Lecture Notes: A Minibinder on a Helical, Methionine-Rich Surface

The target is a YbaB/EbfC family nucleoid-associated protein from a Saprospiraceae bacterium. The site considered here is mostly helical and poses a mixed chemical problem. Much of it is nonpolar, built from methionine, leucine and phenylalanine side chains, but glutamines, a serine and a glutamate are scattered among them. A binder must cover the greasy parts without stranding the polar ones. Structures and outcomes alike were computed, the effect of each sequence change being inferred from a structure prediction model; nothing was measured.

Target sequence: MFGNFEEQQKEMEKKLKAITVHKASSENEINITMNASLEVENISIDLSKLDLTSSDQLEDLILVTMNEAIQQAQLAQAAESQKMLANMMPGGLGDLGKLFGQ

Starting binder, a minibinder of 81 residues: DVLLRTLRELIDMQPMIERTRDPNNDELNRLVQQYVDLANATRRRLQANAGKKILAFEIFKTRLKFLEIAQKIAEAMARSQ

Predicted complex (target, then binder):
Amino acid sequence: MFGNFEEQQKEMEKKLKAITVHKASSENEINITMNASLEVENISIDLSKLDLTSSDQLEDLILVTMNEAIQQAQLAQAAESQKMLANMMPGGLGDLGKLFGQ
Amino acid sequence: DVLLRTLRELIDMQPMIERTRDPNNDELNRLVQQYVDLANATRRRLQANAGKKILAFEIFKTRLKFLEIAQKIAEAMARSQ
Repeated sequence: MFGNFEEQQKEMEKKLKAITVHKASSENEINITMNASLEVENISIDLSKLDLTSSDQLEDLILVTMNEAIQQAQLAQAAESQKMLANMMPGGLGDLGKLFGQ
Repeated sequence: DVLLRTLRELIDMQPMIERTRDPNNDELNRLVQQYVDLANATRRRLQANAGKKILAFEIFKTRLKFLEIAQKIAEAMARSQ
């Protein structure tokens, strides 16, 4: 009953959405909050720190900061996924090999 | 990387899973075919995404499917004894 595929998948998705990462550009011109499901939860921009005569500075800051946030969210997702699989199968895939390799 | 490697290991268990086929056990054979179909679909997906990152959660979900089918195969084998 417990631990069926659908419930385990739903529990993992819930845990991933609860894990957040925060990344800021070097002078805090922008701040991005992302969860481990790779959803952006917030973007904050401090216009007083930007050169508003062109969009180039802001575009570069968004590109760098967003890619950093994605990388950290991906690392958080991988770590949580590995932890949950380890809890489900403490002996790793070796347990499956024993079951079917006889 | 580690997650992807373990997914490959489940795909590579296919020959071991296929050895459990039993001409007198239709339920077991259907489950073995499900494992084979998932392994083939997963190979195609990995090849189509060669050189690209695959989300860890997508790998996790696919591993869960493999493990669920493997458990059902083991249960069907136990019932036929």

The binder is a three-helix protein. Helix 1 and helix 3 faced the target, while helix 2 lay away from it. Each trial below was compared with the working design, meaning the best one so far.

Trial 1. Variant V2I/F60Y/L64W/L67I was annotated as affinity-lowering by the prediction, so the starting design stayed the working design. In that design, binder Phe60 lay against target Met12, Ser81, Met84 and Leu85, Leu64 against Phe5 and Met88, and Leu67 against Met89 and Leu96; Val2 only grazed Gln82. The variant's own placement was too uncertain to read new contacts from. One possible reason is size: tryptophan is much bulkier than the leucine it replaced.

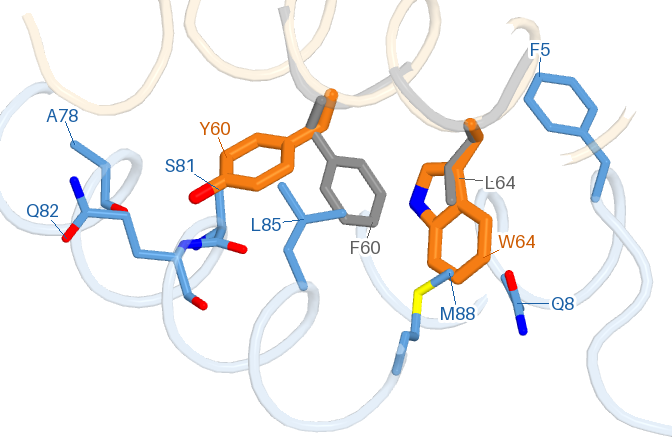
Close-up of F60Y and L64W laid onto the earlier design's pose, old side chains gray, new ones orange, and target residues including Phe5, Ser81, Leu85 and Met88 blue. Throughout, dashed lines are the polar contacts of just the one model drawn; only those that persist from model to model count as bonds in the text.

Trial 2. For binding to the target, T20V/R63I was predicted to be strongly beneficial, and both mutations were carried forward. Residue 63, on helix 3, touched target Leu85 before and after. Residue 20, on helix 1, made only marginal contact with Phe100 either way. Nearby, binder Leu3 and Thr6 now reached Leu85 and Ala70 reached Leu96, although Leu67 lost Leu96. Isoleucine probably suits Leu85 better than charged arginine does, but the two mutations were not separated.

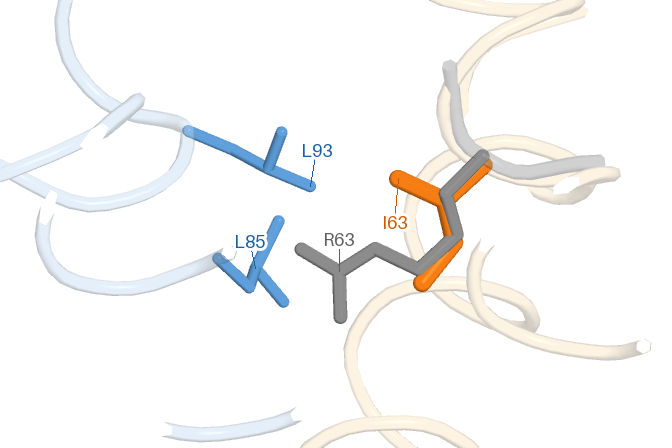
Close-up of R63I beside target Leu85 and Leu93.

Trial 3. L67A/Q71S in the binder, when compared with the working design, produced roughly equivalent predicted binding, and was not adopted. Leu67 had lain against target Phe2, Phe5 and Met89; alanine kept only Phe2. Gln71 had touched Met1 and Phe5, and its side chain had hydrogen-bonded to the backbone of Phe2; serine merely brushed Phe2. Ala56 and Ala70 also lost some packing. Both new side chains are smaller, which accounts for the lost contacts but not for the small effect.

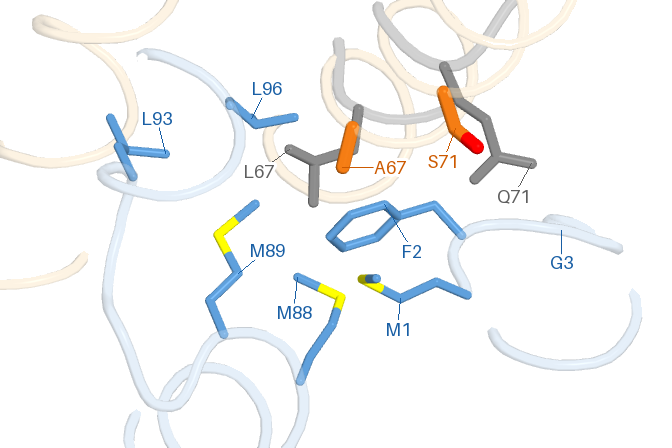
Close-up of L67A and Q71S near target Met1, Phe2, Met89 and Leu96.

Trial 4. E9Y/L10Y, within the binding region of the binder, was predicted to disfavor binding to the target, and the working design was kept. Both residues sit on helix 1 and had rested against target Leu93. Tyr9 kept Leu93, added Leu96, and hydrogen-bonded through its side chain to the backbone of Leu93 and Gly97. Tyr10 moved to Met89 and Leu96. On helix 3, Gln71 lost its hydrogen bond to Phe2. The richer contacts at the mutated positions do not explain the poorer result.

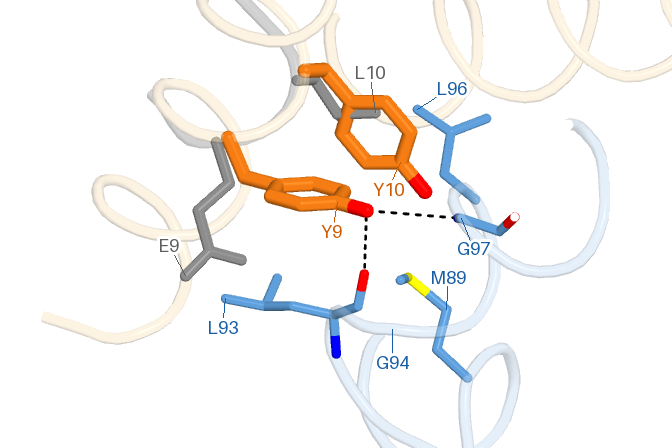
Close-up of E9Y and L10Y near target Met89, Leu93, Leu96 and Gly97.

Trial 5. Following A56K/F60E/E68R/E75D, the modelled binder–target complex showed severely impaired binding, and none of the mutations was kept. All four lie on helix 3. Ala56 had packed against target Gln77 and Ala78, with its backbone hydrogen-bonded to Gln77. Phe60 had covered Met12, Met84, Leu85 and Met88, and Glu68 had touched Phe5; Glu75 had no steady contact. The variant's pose was not reliable enough to interpret. F60E probably contributed, since it put a charge where an aromatic ring had met nonpolar side chains.

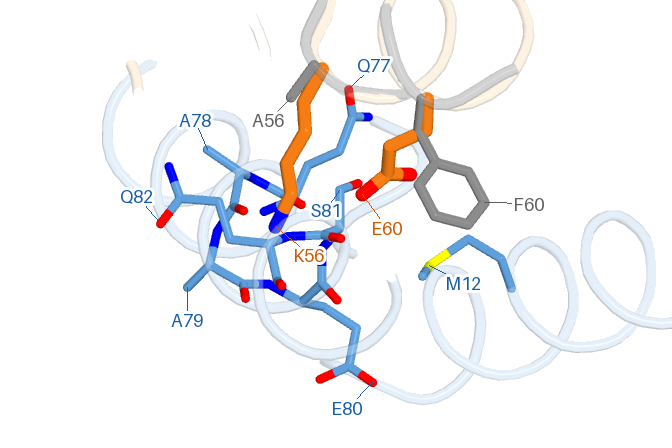
Close-up of F60E and A56K laid onto the earlier design's pose, near target Met12, Gln77, Ala78 and Ser81.

Trial 6. Variant L55Q/E68I was annotated as more or less affinity-preserving by the prediction, and the working design did not change. Leu55, in the loop before helix 3, had touched target Leu38 and Gln74; glutamine kept Leu38 alone. At position 68, isoleucine held Phe5 and added Phe2. Lys61 and Lys65 gained contact with Phe5, while Leu64, Leu67 and Gln71 each lost a neighbor. Nonpolar isoleucine may have offset what the polar glutamine gave up.

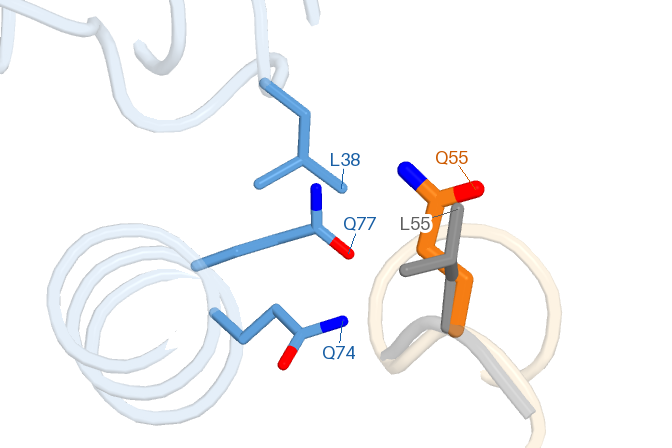
Close-up of L55Q near target Leu38, Gln74 and Gln77.

Trial 7. For binding to the target, T6N/E9Q/F57Y/F60V was predicted to be strongly harmful, and it was set aside. Asn6 lost target Leu85 but kept Leu93, and Gln9 kept Leu93 as well. Tyr57 retained all of Phe57's contacts, with Met12, Glu13, Leu16 and Gln77, and added a hydrogen bond to Glu13. Val60 held Met12 and touched Ser81, but lost Met84, Leu85 and Met88. Valine's smaller, non-aromatic side chain is a likely contributor, though the set was not split.

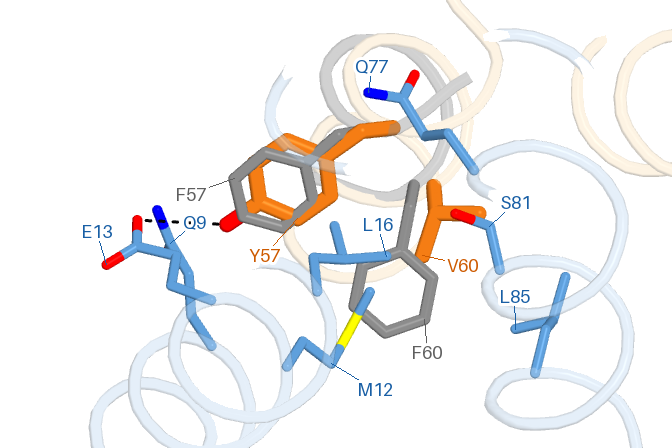
Close-up of F57Y and F60V near target Met12, Glu13, Gln77 and Leu85.

Trial 8. A56M/K61Q in the binder, when compared with the working design, produced much looser predicted binding, and was rejected. At the start of helix 3, Met56 still lay against target Ala78 but lost both its packing on Gln77 and the backbone hydrogen bond to it. Gln61 scarcely met Gln9, which Lys61 had covered. Methionine's greater size may have disturbed the close fit at position 56; the share due to K61Q is unknown.

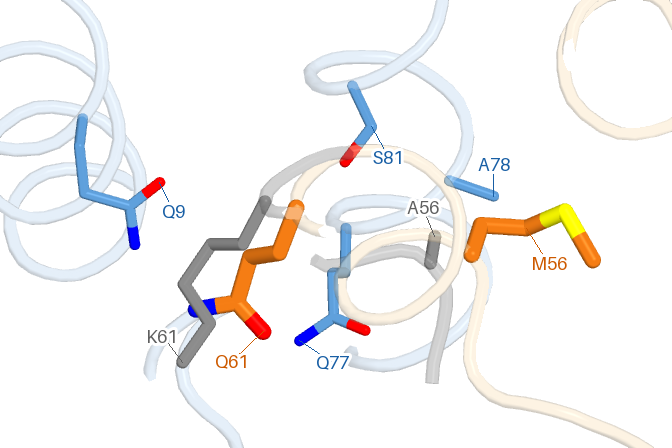
Close-up of A56M and K61Q near target Gln9, Gln77 and Ala78.

Trial 9. M16S/N24D/R44N/A70L was predicted to have a nearly neutral influence on binding to the target, and was not carried forward. Met16, on helix 1, had packed against target Phe100 and Gln102; the smaller serine hardly reached either. On helix 3, Leu70 exchanged Ala70's contact with Leu96 for one with Phe100. Residues 24 and 44 had no steady contact before or after. The longer nonpolar side chain at 70 may have made up for the loss at 16.

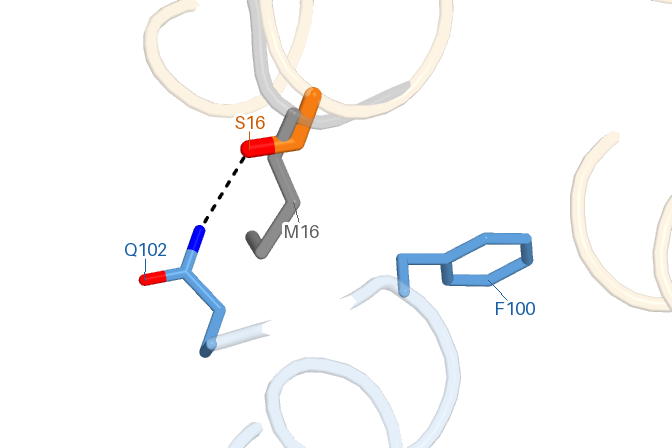
Close-up of M16S near target Phe100 and Gln102.

Trial 10. Following R45W/T62A/A70L/A76V, the modelled binder–target complex showed improved binding, and all four mutations entered the working design. Only position 70 had a steady target contact, and again leucine traded Leu96 for Phe100. Trp45 on helix 2, and Ala62 and Val76 on helix 3, touched nothing steadily, as before. A larger nonpolar side chain against Phe100 is a plausible benefit, but A70L was also present in the neutral trial 9, so the credit remains unassigned.

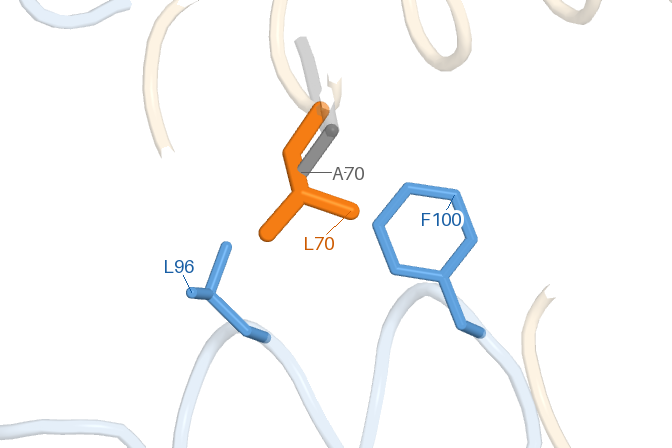
Close-up of A70L near target Leu96 and Phe100.

Trial 11. Variant K61Y/Q71T was annotated as affinity-lowering by the prediction, and the working design stood. Tyr61 kept target Gln9 and added Met12. Thr71 gave up Met1 and Phe5 for Phe2, packing on it and hydrogen-bonding to its backbone. Meanwhile Phe57 lost Met12 and Glu13. Bulky tyrosine may have crowded Phe57 away from Met12, though Q71T could also have contributed.

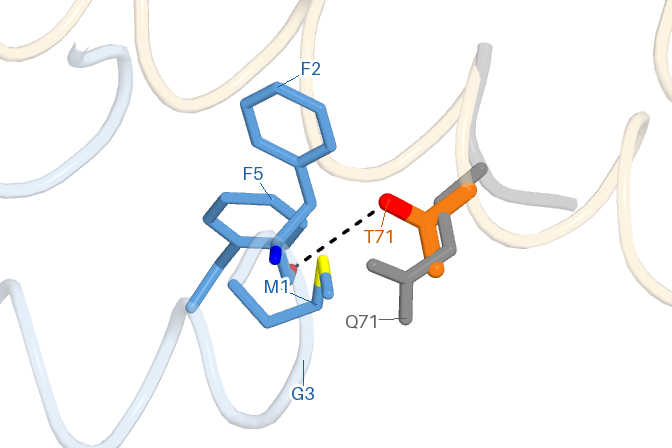
Close-up of Q71T near target Met1, Phe2 and Phe5.

Trial 12. For binding to the target, M16Y/L67P was predicted to be harmful, and neither mutation was kept. Tyr16 held target Gln102 but lost Phe100 and Gly101. Pro67 lost Phe5 and made only faint contact with Met88 and Met89, while Phe60 lost Ser81 and Met88. Similar losses at 16 and 67 had cost little in trials 9 and 3, so contacts alone do not settle the matter; proline's poor fit within a helix is one possible cause.

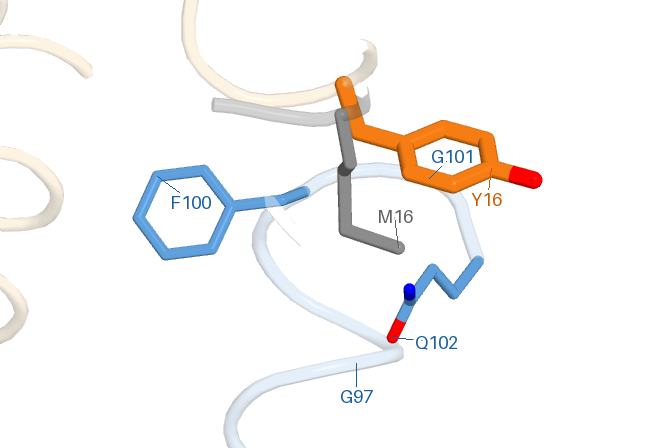
Close-up of M16Y near target Phe100, Gly101 and Gln102.

Trial 13. L3H/T6L/A56N/L64M in the binder, when compared with the working design, produced much looser predicted binding, and was dropped. His3 still covered target Ser81, Gln82 and Leu85 and added hydrogen bonds to Ser81 and the backbone of Gln82. Leu6 gained Met89. Asn56 kept its backbone hydrogen bond to Gln77 but lost packing there, and Met64 lost Phe5 and Gln9. Polar side chains at 3 and 56, where nonpolar ones had been, may have cost more than the new hydrogen bonds returned.

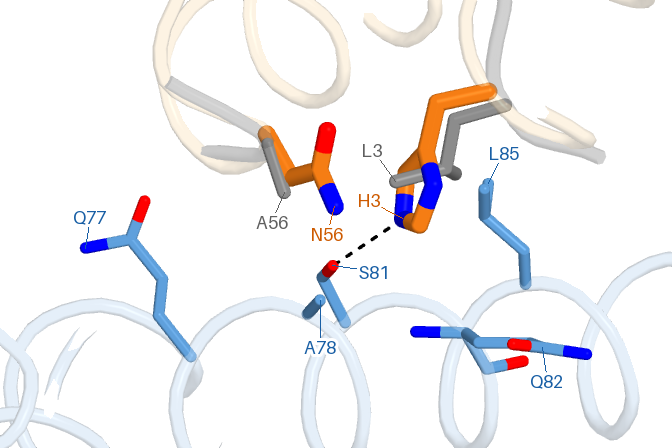
Close-up of L3H and A56N near target Gln77, Ala78, Ser81 and Leu85.

Trial 14. R30E/F57Y was predicted to have little influence on binding to the target, and the working design was retained. Residue 30, on helix 2, had no steady contact in either form. Tyr57 preserved Phe57's packing on target Met12, Glu13, Leu16 and Gln77 and its backbone hydrogen bond to Gln77, while its side chain hydrogen-bonded to Glu13 and the backbone of Gln9. The aromatic ring was kept, which probably explains the tolerance. F57Y is therefore a less likely culprit in trial 7.

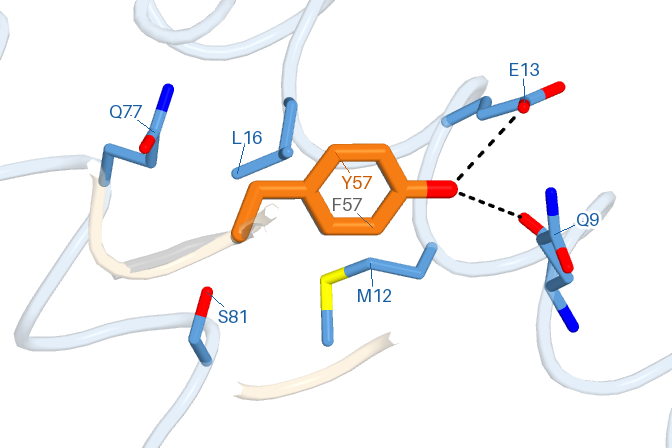
Close-up of F57Y near target Gln9, Met12, Glu13 and Gln77.

Trial 15. Following F57L/F60Y/Q71P/A74M, the modelled binder–target complex showed severely impaired binding, and the set was discarded. Leu57 lost target Glu13 but kept Met12, Leu16 and Gln77. Tyr60 kept every neighbor of Phe60. Pro71 exchanged Met1 and Phe5 for Phe2, and Met74 gained firm contact with Leu96 and Phe100. Ala56 lost its backbone hydrogen bond to Gln77. Loss of the aromatic ring at 57 may have mattered, but no single mutation can be blamed.

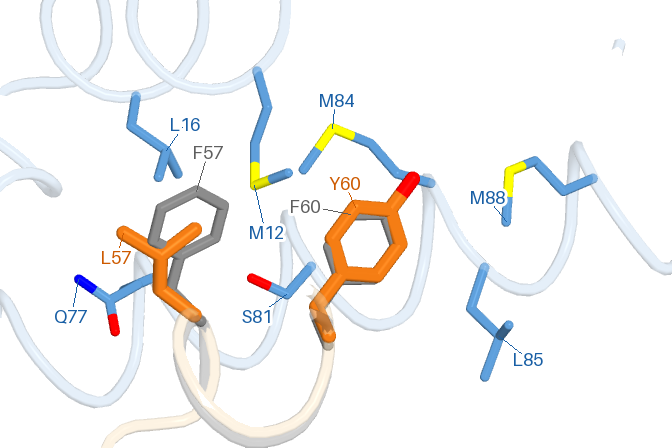
Close-up of F60Y and F57L near target Met12, Leu16, Gln77 and Leu85.

Trial 16. Variant V2L/L3Y was annotated as strongly affinity-lowering by the prediction, and the working design was left as it was. Leu2 packed against target Gln82, which Val2 had only grazed. Tyr3 lost Ser81, Gln82 and Leu85, touching Ala78 instead, and Phe60 lost Ser81. Tyrosine is larger and more polar than leucine, and probably could not fill the same place.

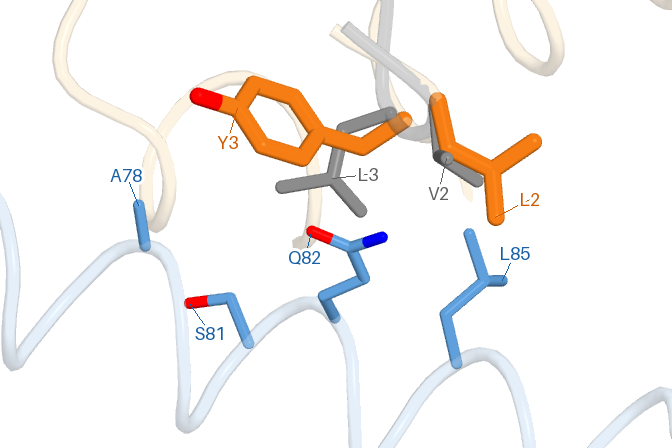
Close-up of L3Y and V2L near target Ala78, Ser81, Gln82 and Leu85.

The best design overall was the one adopted in trial 10, predicted to bind far better than the start. It carries T20V/R45W/T62A/R63I/A70L/A76V.

Final binder sequence: DVLLRTLRELIDMQPMIERVRDPNNDELNRLVQQYVDLANATRRWLQANAGKKILAFEIFKAILKFLEILQKIAEVMARSQ

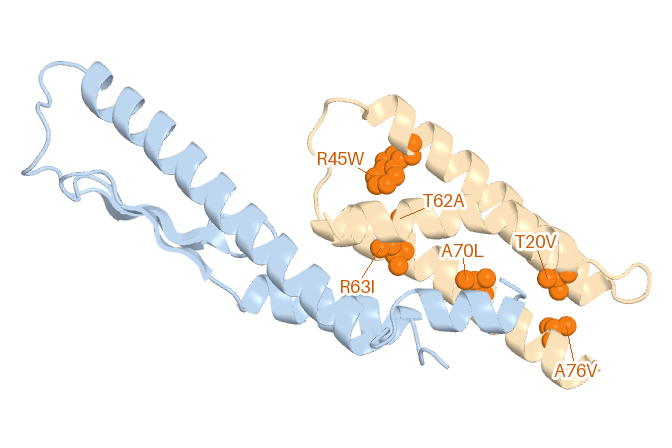
The whole final complex, with the target pale blue, the binder pale orange, and the side chains that differ from the start shown as orange spheres.

What this target wants from a binder, as far as the predictions go, is a nonpolar face on helices 1 and 3. They favor leucine at 3, beside target Ser81, Gln82 and Leu85, and phenylalanine at 60, over Met12, Met84, Leu85 and Met88. Every replacement tried at these positions belonged to a losing set, though none was tested alone. The same holds for Leu64, near Phe5 and Met88, and for Ala56, where a small residue sits close to Gln77 and lysine, methionine and asparagine all appeared in sets predicted to be far worse.

Position 57 wants an aromatic ring: tyrosine was tolerated beside Glu13. Isoleucine at 63, facing Leu85, and leucine at 70, facing Phe100, are favored more tentatively, because their gains came with other mutations. Serine at 16 and 71, alanine at 67, glutamine at 55 and isoleucine at 68 appeared in nearly neutral sets, so these positions look more forgiving.

The predictions advise against placing charge at 60, enlarging 56, or putting proline into helix 3, with the caution that each was tried only in combination. They also warn against judging by contacts alone: tyrosines at 9 and 10 gained neighbors, and histidine at 3 gained hydrogen bonds, in variants that were still predicted to bind less well.